Mutations in a minibinder against a DUF4232 domain-containing protein

The target is a DUF4232 domain-containing protein from Actinoallomurus.

Target sequence: MRDNTRRRMQIAVVTGAVAAGSIAAAMPAMAATTSATPACKAANLKVSLNKRIDPGAGQRYTTLDFRNTGKKACVLRNGLKGFTYLVKGKEGGAPSVPVHAYGDKGLGYSAKQAVVLKPGKHGKVGHLVIHWNVVSTPLITPQSLRFALPAGGGYTALPWKQLVGGDHRLGLGRLSA

Starting binder sequence: SLIDEIVKGIANLAIDILKAILKKLEEKGDEEAIKLIIIVTDLIDIIADAYQEYVKKKAEEEQ

The predicted pose of the binder on its target:
Amino acid sequence: MRDNTRRRMQIAVVTGAVAAGSIAAAMPAMAATTSATPACKAANLKVSLNKRIDPGAGQRYTTLDFRNTGKKACVLRNGLKGFTYLVKGKEGGAPSVPVHAYGDKGLGYSAKQAVVLKPGKHGKVGHLVIHWNVVSTPLITPQSLRFALPAGGGYTALPWKQLVGGDHRLGLGRLSA
Amino acid sequence: SLIDEIVKGIANLAIDILKAILKKLEEKGDEEAIKLIIIVTDLIDIIADAYQEYVKKKAEEEQ
């Protein structure tokens, strides 16, 4: 009883810590500027997996971190889709494996969430909470994760060398900056 | 390699067994089962972490 409660509390604490502090600063600017500010495009966006990965009960939690590498501010909206793992093929291929990505309201997911990413080293880093498991066998280790940006922003990819479950499910949570 | 496939098979089998045990303990739900759930979930994480480090080490050796 206690340890199941602790693991659920640990998950909630991790989600809260990842989400801390960025929404209030962006909300007035989003209301004023998001309709005029262009959508982020793959060519101007760097995506990385946050190295702080929190484990528990066969689950893994972290963020995808988004940095604007272009010259102009852009808006990133929640609702990323078209997720695939790219896996090492036996004869030099890179077979794609569809990822079942879903919005996880327990992790703060809302399709209305959007962040404005300013360019430069002083620009905010976007954070998308993500979650996967290591209990659905057979387990795999992909080479990269690929997905589509909203509003015709194109596809982007990041290295992904984390062990994942064979059900290929990826929970998406709160998007913040 | 054959060793890599054996390690993969052992890790996946161990997790499948622990997952089945976990399911039975969750169905039982009494105080003793709850204590064992804690141990089983910790073992799943330990095995998954160990296998991930094995895969990471093998990938580094291929460089």

Every structure here is a computed model of binder and target together, and every binding outcome is predicted from those models rather than measured.

1. Does the K19M mutant gain or lose affinity compared with the starting design? It is predicted to gain a great deal. On the binder's first helix, K19 only grazes target V135 and S136, whereas methionine packs against V135. A flexible, uncharged side chain probably suits that nonpolar valine better than lysine does. On the second helix, binder Q52 also trades a hydrogen bond to target Q162 for one to the backbone of target K161. This mutant becomes the working design.

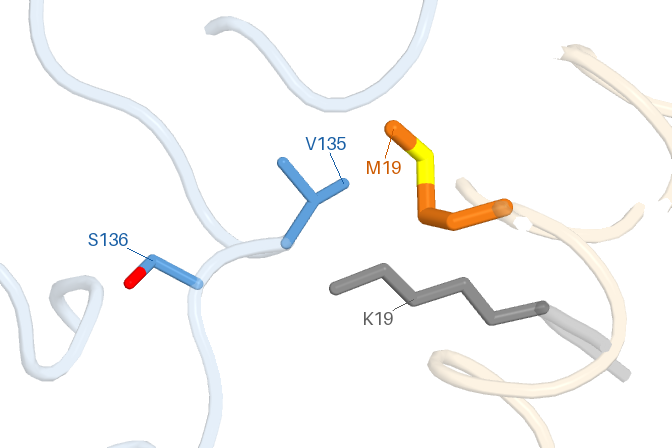
Binder mutation K19M beside target V135 and S136, with the old side chain in gray, the new one in orange and target residues in blue. Throughout, dashed lines are the polar contacts of just the one model drawn; a bond that most other predictions lack is treated as absent in the text.

2. True or false: Q52I weakens the working design's binding. True, predicted binding becomes far weaker. Binder Q52 hydrogen bonds to the target backbone at K161 and L163 and rests against Q162 and L163. With isoleucine, the model finds no reliable placement for the binder. An isoleucine side chain cannot make hydrogen bonds, so it likely leaves those backbone groups without a partner. Q52 stays.

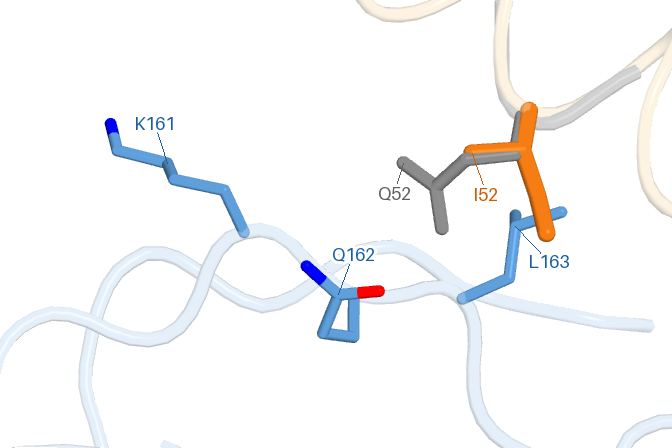
Q52I, overlaid on the earlier design's pose, with target K161, Q162 and L163.

3. Is the A48Y mutant going to bind the target worse? Yes, far worse, according to the prediction. A48, on the binder's second helix, sets its lone methyl group against target V134, and the tyrosine mutant has no trustworthy bound arrangement. The likely reason is space: where the helix comes this close to the target, an aromatic ring may have nowhere to go. The working design keeps alanine.

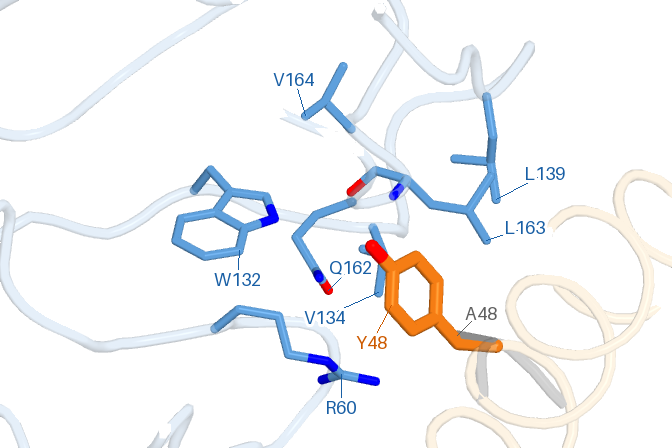
A48Y, overlaid on the earlier design's pose, among target residues including R60, W132, V134, L139 and L163.

4. Does D16Q raise or lower affinity relative to the working design? Neither; predicted affinity is about the same. D16, on the binder's first helix, both packs against target T137 and hydrogen bonds to it. Glutamine keeps the packing and loses the bond, while binder N12 picks up a contact with target P138. Either that hydrogen bond matters little or the new contact makes up for it. The mutation is not carried forward.

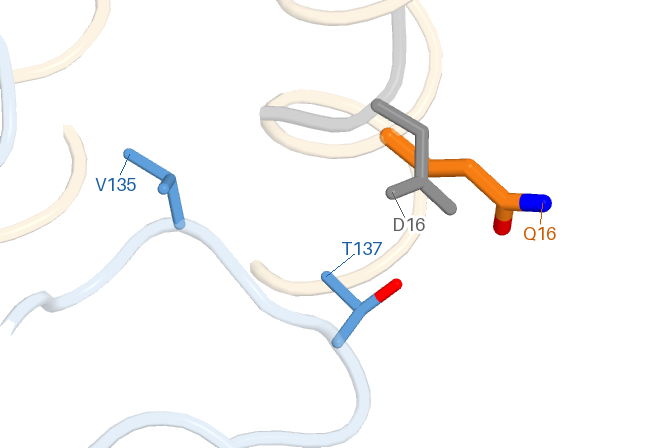
D16Q on the binder, shown with target V135 and T137.

5. True or false: D16P makes for a weaker binder. True, it is predicted to be weaker. The contacts change just as they do with glutamine: packing on target T137 survives, the hydrogen bond goes, and binder N12 meets target P138. They therefore cannot explain the difference between the two mutants. Proline lacks the backbone NH that a helix needs, so strain in the first helix is a plausible cause. D16 remains.

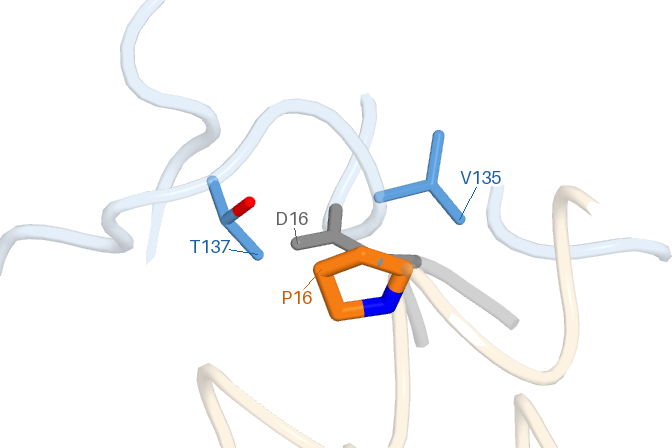
D16P on the binder, shown with target V135 and T137.

6. Will the double mutant I15V/D45Q bind worse than the working design? Yes, much worse in the model, which no longer settles on a complex. Binder I15 lies against target V135 and T137. Binder D45 packs against target G56, hydrogen bonds to the backbone of A57 and G58, and forms a salt bridge with R60. Valine shortens a nonpolar contact and glutamine removes a well-connected negative charge. Either could be costly, but their effects cannot be separated here, and neither is kept.

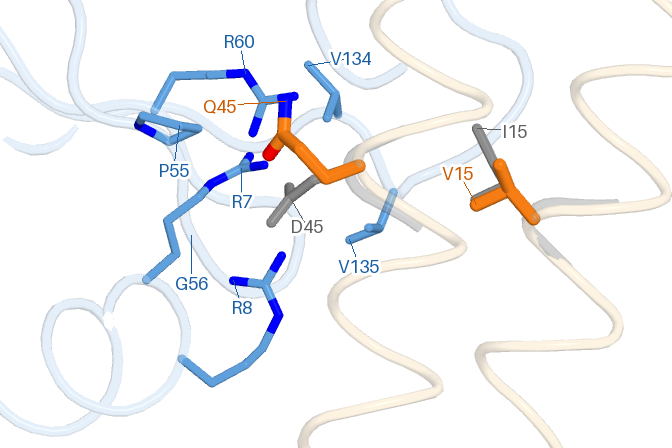
I15V/D45Q, overlaid on the earlier design's pose, with target residues including G56, R60, V134 and V135.

7. Does the D49V mutant gain affinity or lose it? It loses heavily, by prediction. Binder D49 sits one helical turn from D45 and also forms a salt bridge with target R60. With valine there, the binder cannot be placed with any certainty. Valine carries no charge and is a poor partner for the tip of an arginine, which suggests that the salt bridge matters even with D45 still present. Aspartate is retained.

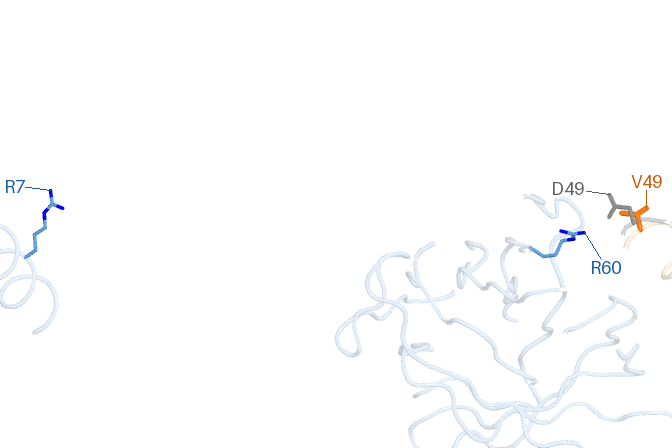
D49V on the binder, shown with target R7 and R60.

8. True or false: Q52N loosens the binder's hold on the target. True, the computed binding is weaker. Asparagine preserves glutamine's packing and backbone hydrogen bond at target L163. It loses the bond to the backbone of target K161, and it hydrogen bonds to target Q162 instead of packing against it. The penalty is milder than for isoleucine, suggesting that the amide does much of the work and that glutamine's extra carbon gives it a better fit. Glutamine keeps its place.

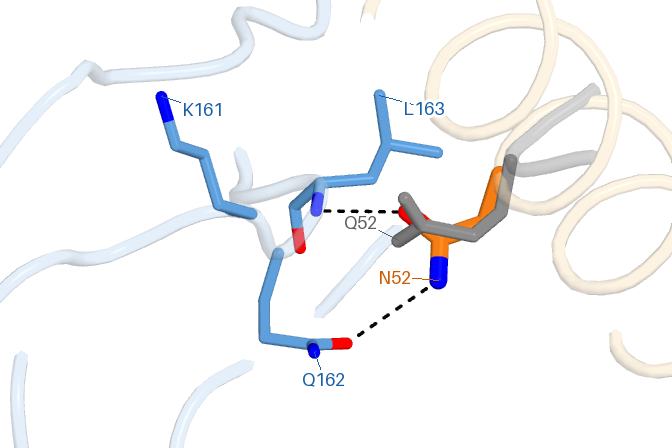
Q52N on the binder, beside target K161, Q162 and L163.

9. Is K8L going to make binding worse? No, the mutant is expected to bind about equally. Position 8, on the binder's first helix, only brushes target L139, whether it holds lysine or leucine. Elsewhere, binder N12 gains contact with target P138, and binder Q52 shifts a hydrogen bond from the target's K161 backbone to Q162. A nonpolar side chain apparently adds little when it does not get close enough to pack. The working design is unchanged.

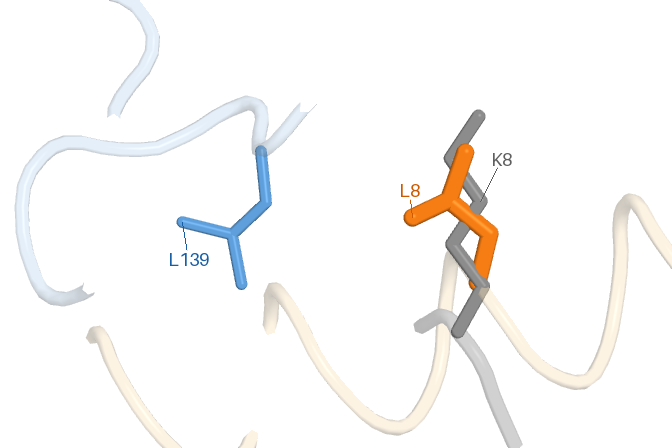
K8L on the binder, shown with target L139.

10. Is affinity gained or lost with N12V/D49Q? The prediction is a large loss, with no dependable bound structure. Binder N12 packs against target T137 and hydrogen bonds to the backbone of L139, a bond that valine's side chain cannot make. Glutamine at binder position 49 is polar but lacks the charge that pairs with target R60. The result agrees with D49V, although N12V may contribute too. Both mutations are dropped.

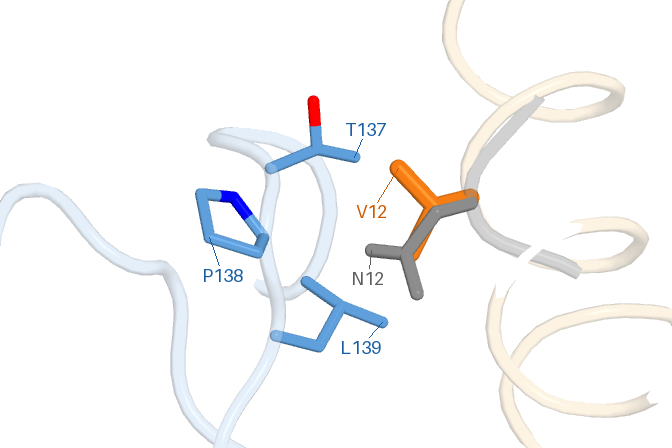
The N12V mutation, overlaid on the earlier design's pose, with target T137, P138 and L139.

11. True or false: the A48M mutant is a weaker binder. True, it is predicted to be far weaker. Where alanine fits against target V134, methionine leaves the binder without a credible docked position. Methionine is nonpolar and more flexible than tyrosine, yet it too is heavily penalized. What the two share is bulk, which strengthens the inference that this spot has room for only a small side chain. A48 stays.

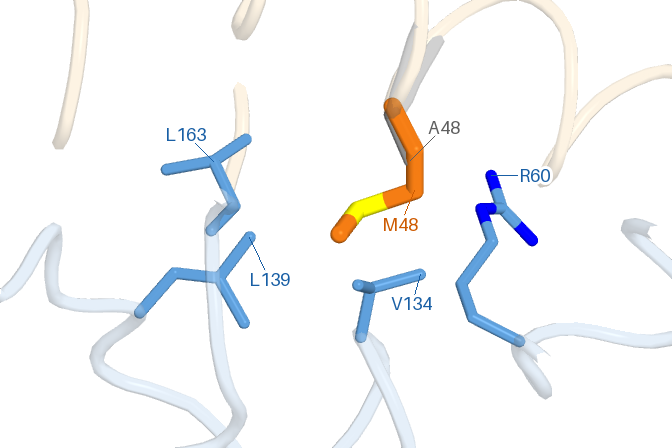
A48M, overlaid on the earlier design's pose, with target R60, V134, L139 and L163.

12. Will N12L/D49E bind the target worse? Yes, modelled binding is much worse, and the binder's position becomes uncertain. Leucine cannot reproduce the hydrogen bond from binder N12 to the backbone of target L139. Glutamate keeps the charge that binder D49 offers target R60, but carries it one carbon farther out. Keeping that charge is not enough in this pair, though the fault could lie with the lost amide, the longer acid or both. Neither mutation is adopted.

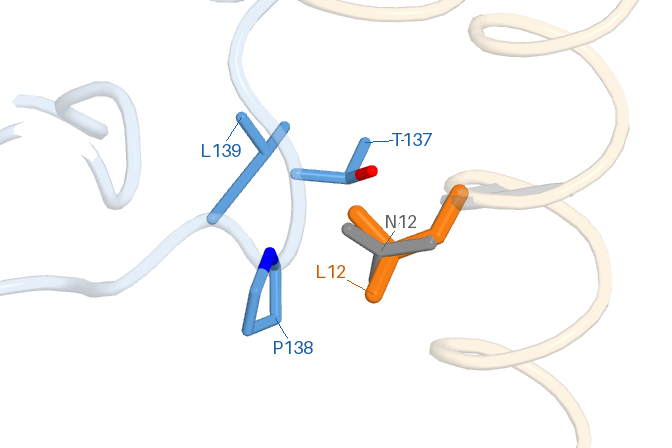
The N12L mutation, overlaid on the earlier design's pose, with target T137, P138 and L139.

13. Does the I34K mutant gain or lose affinity against the working design? It gains predicted affinity. Position 34 is on the binder's second helix, and neither isoleucine nor lysine makes a lasting contact with the target, so the contacts do not explain the gain. One possibility is that a charged, helix-friendly residue suits this part of the binder better than a branched, nonpolar one. I34K joins K19M in the working design.

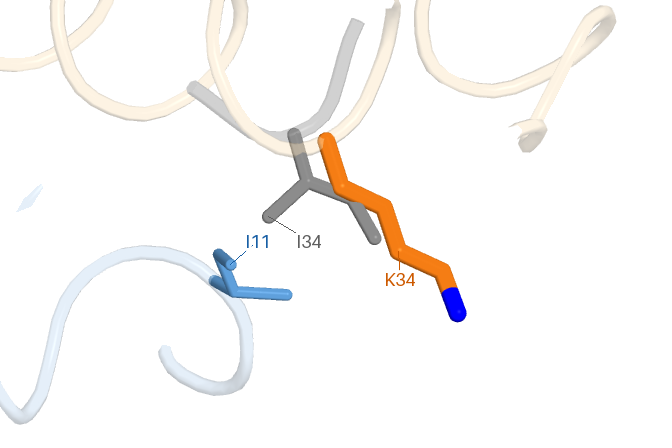
I34K on the binder, shown with target I11.

14. True or false: L22K/K56D weakens binding. False, the mutant is predicted to bind more strongly. Position 22, on the binder's first helix, has no consistent contact with the target before or after. On the second helix, K56 has none either, while the new aspartate just skims target K161. Replacing a positive charge with a negative one near that lysine may help, but the contact is marginal and neither mutation is tested alone. Both enter the working design.

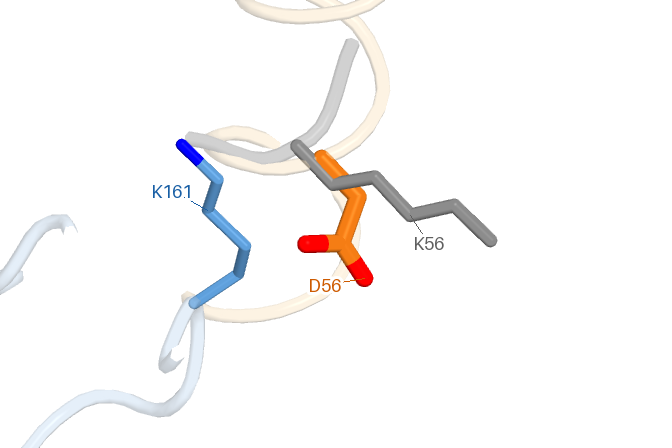
The K56D mutation on the binder, shown with target K161.

15. Is the T41D mutant going to bind worse? No, better, the model predicts. Binder position 41 lies one turn before D45, and both threonine and aspartate rest against target A57. No new contact accounts for the improvement. An added negative charge might be welcome near the stretch of target that carries R60, although D41 forms no salt bridge with it. The working design takes on T41D.

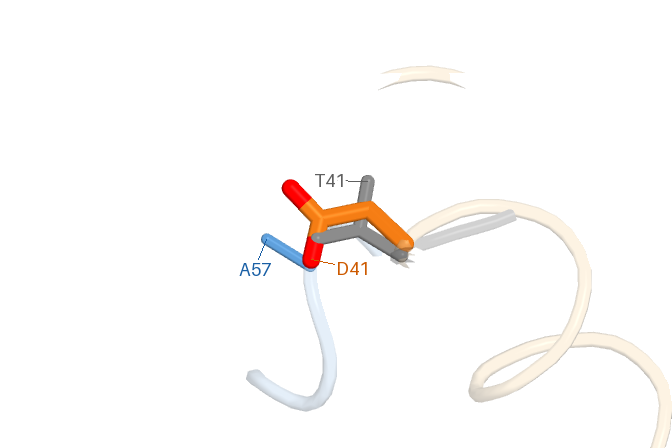
T41D on the binder, beside target A57.

16. Does N12Q add affinity or take it away? Neither; computed affinity is essentially conserved. In the working design, N12 packs against target T137 and P138 and hydrogen bonds to the backbone of L139. Glutamine keeps all of this and adds packing against L139, while binder I15 loses its contact with target T137. The longer amide seems to fit, with one contact perhaps offsetting the other. Asparagine stays.

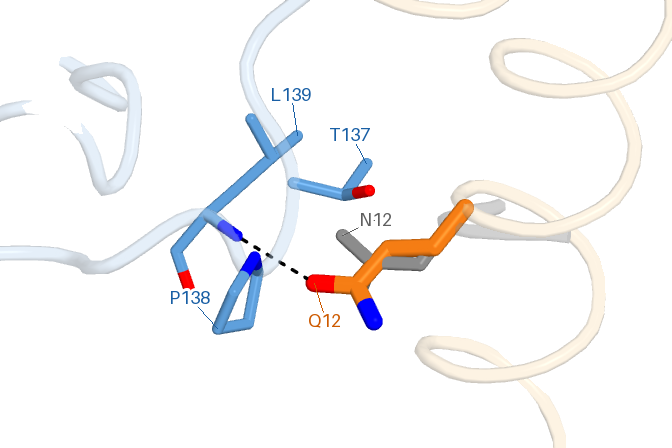
N12Q on the binder, beside target T137, P138 and L139.

The best design of the series carries K19M/L22K/I34K/T41D/K56D. It is predicted to bind far better than the starting design, and its interface is modelled with confidence.

Final binder sequence: SLIDEIVKGIANLAIDILMAIKKKLEEKGDEEAKKLIIIVDDLIDIIADAYQEYVDKKAEEEQ

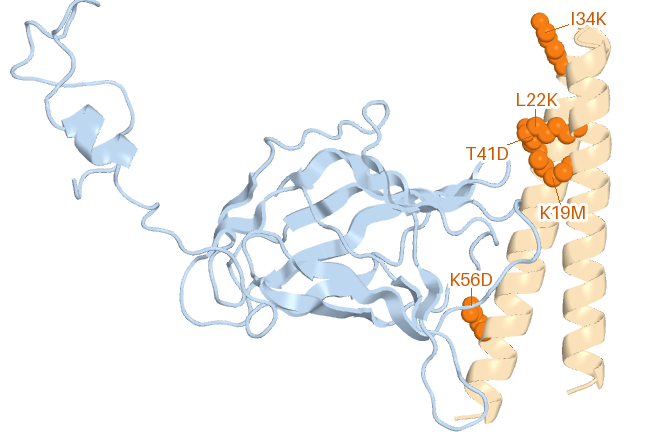
The whole final complex, with the target in pale blue, the binder in pale orange and the side chains that differ from the start as orange spheres.

What, then, does this target want from a binder? On the second helix, the predictions favor aspartates facing target G56 to R60: D41 against A57, D45 bonded to the loop backbone, and both D45 and D49 paired with R60. They favor a small residue, alanine, at binder position 48 against target V134, and glutamine at 52 to reach the target backbone at K161 and L163. Binder Y51 and V55 add packing against target L163 and T141, respectively, though neither is varied here.

On the first helix, the predictions favor nonpolar side chains against target V135, supplied by I15 and M19. Either asparagine or glutamine at binder position 12 can bond to the backbone of target L139, while position 16 accepts glutamine and position 8 accepts leucine without benefit. Outside the main contacts, lysine at binder position 34 is favored, as is the combination of K22 and D56.

The predictions argue against bulk at binder position 48, a shorter or nonpolar residue at 52, loss of the charge at 49, and proline at 16. Nonpolar residues at 12, glutamate at 49, valine at 15 and glutamine at 45 also call for caution, though each is seen only alongside another mutation.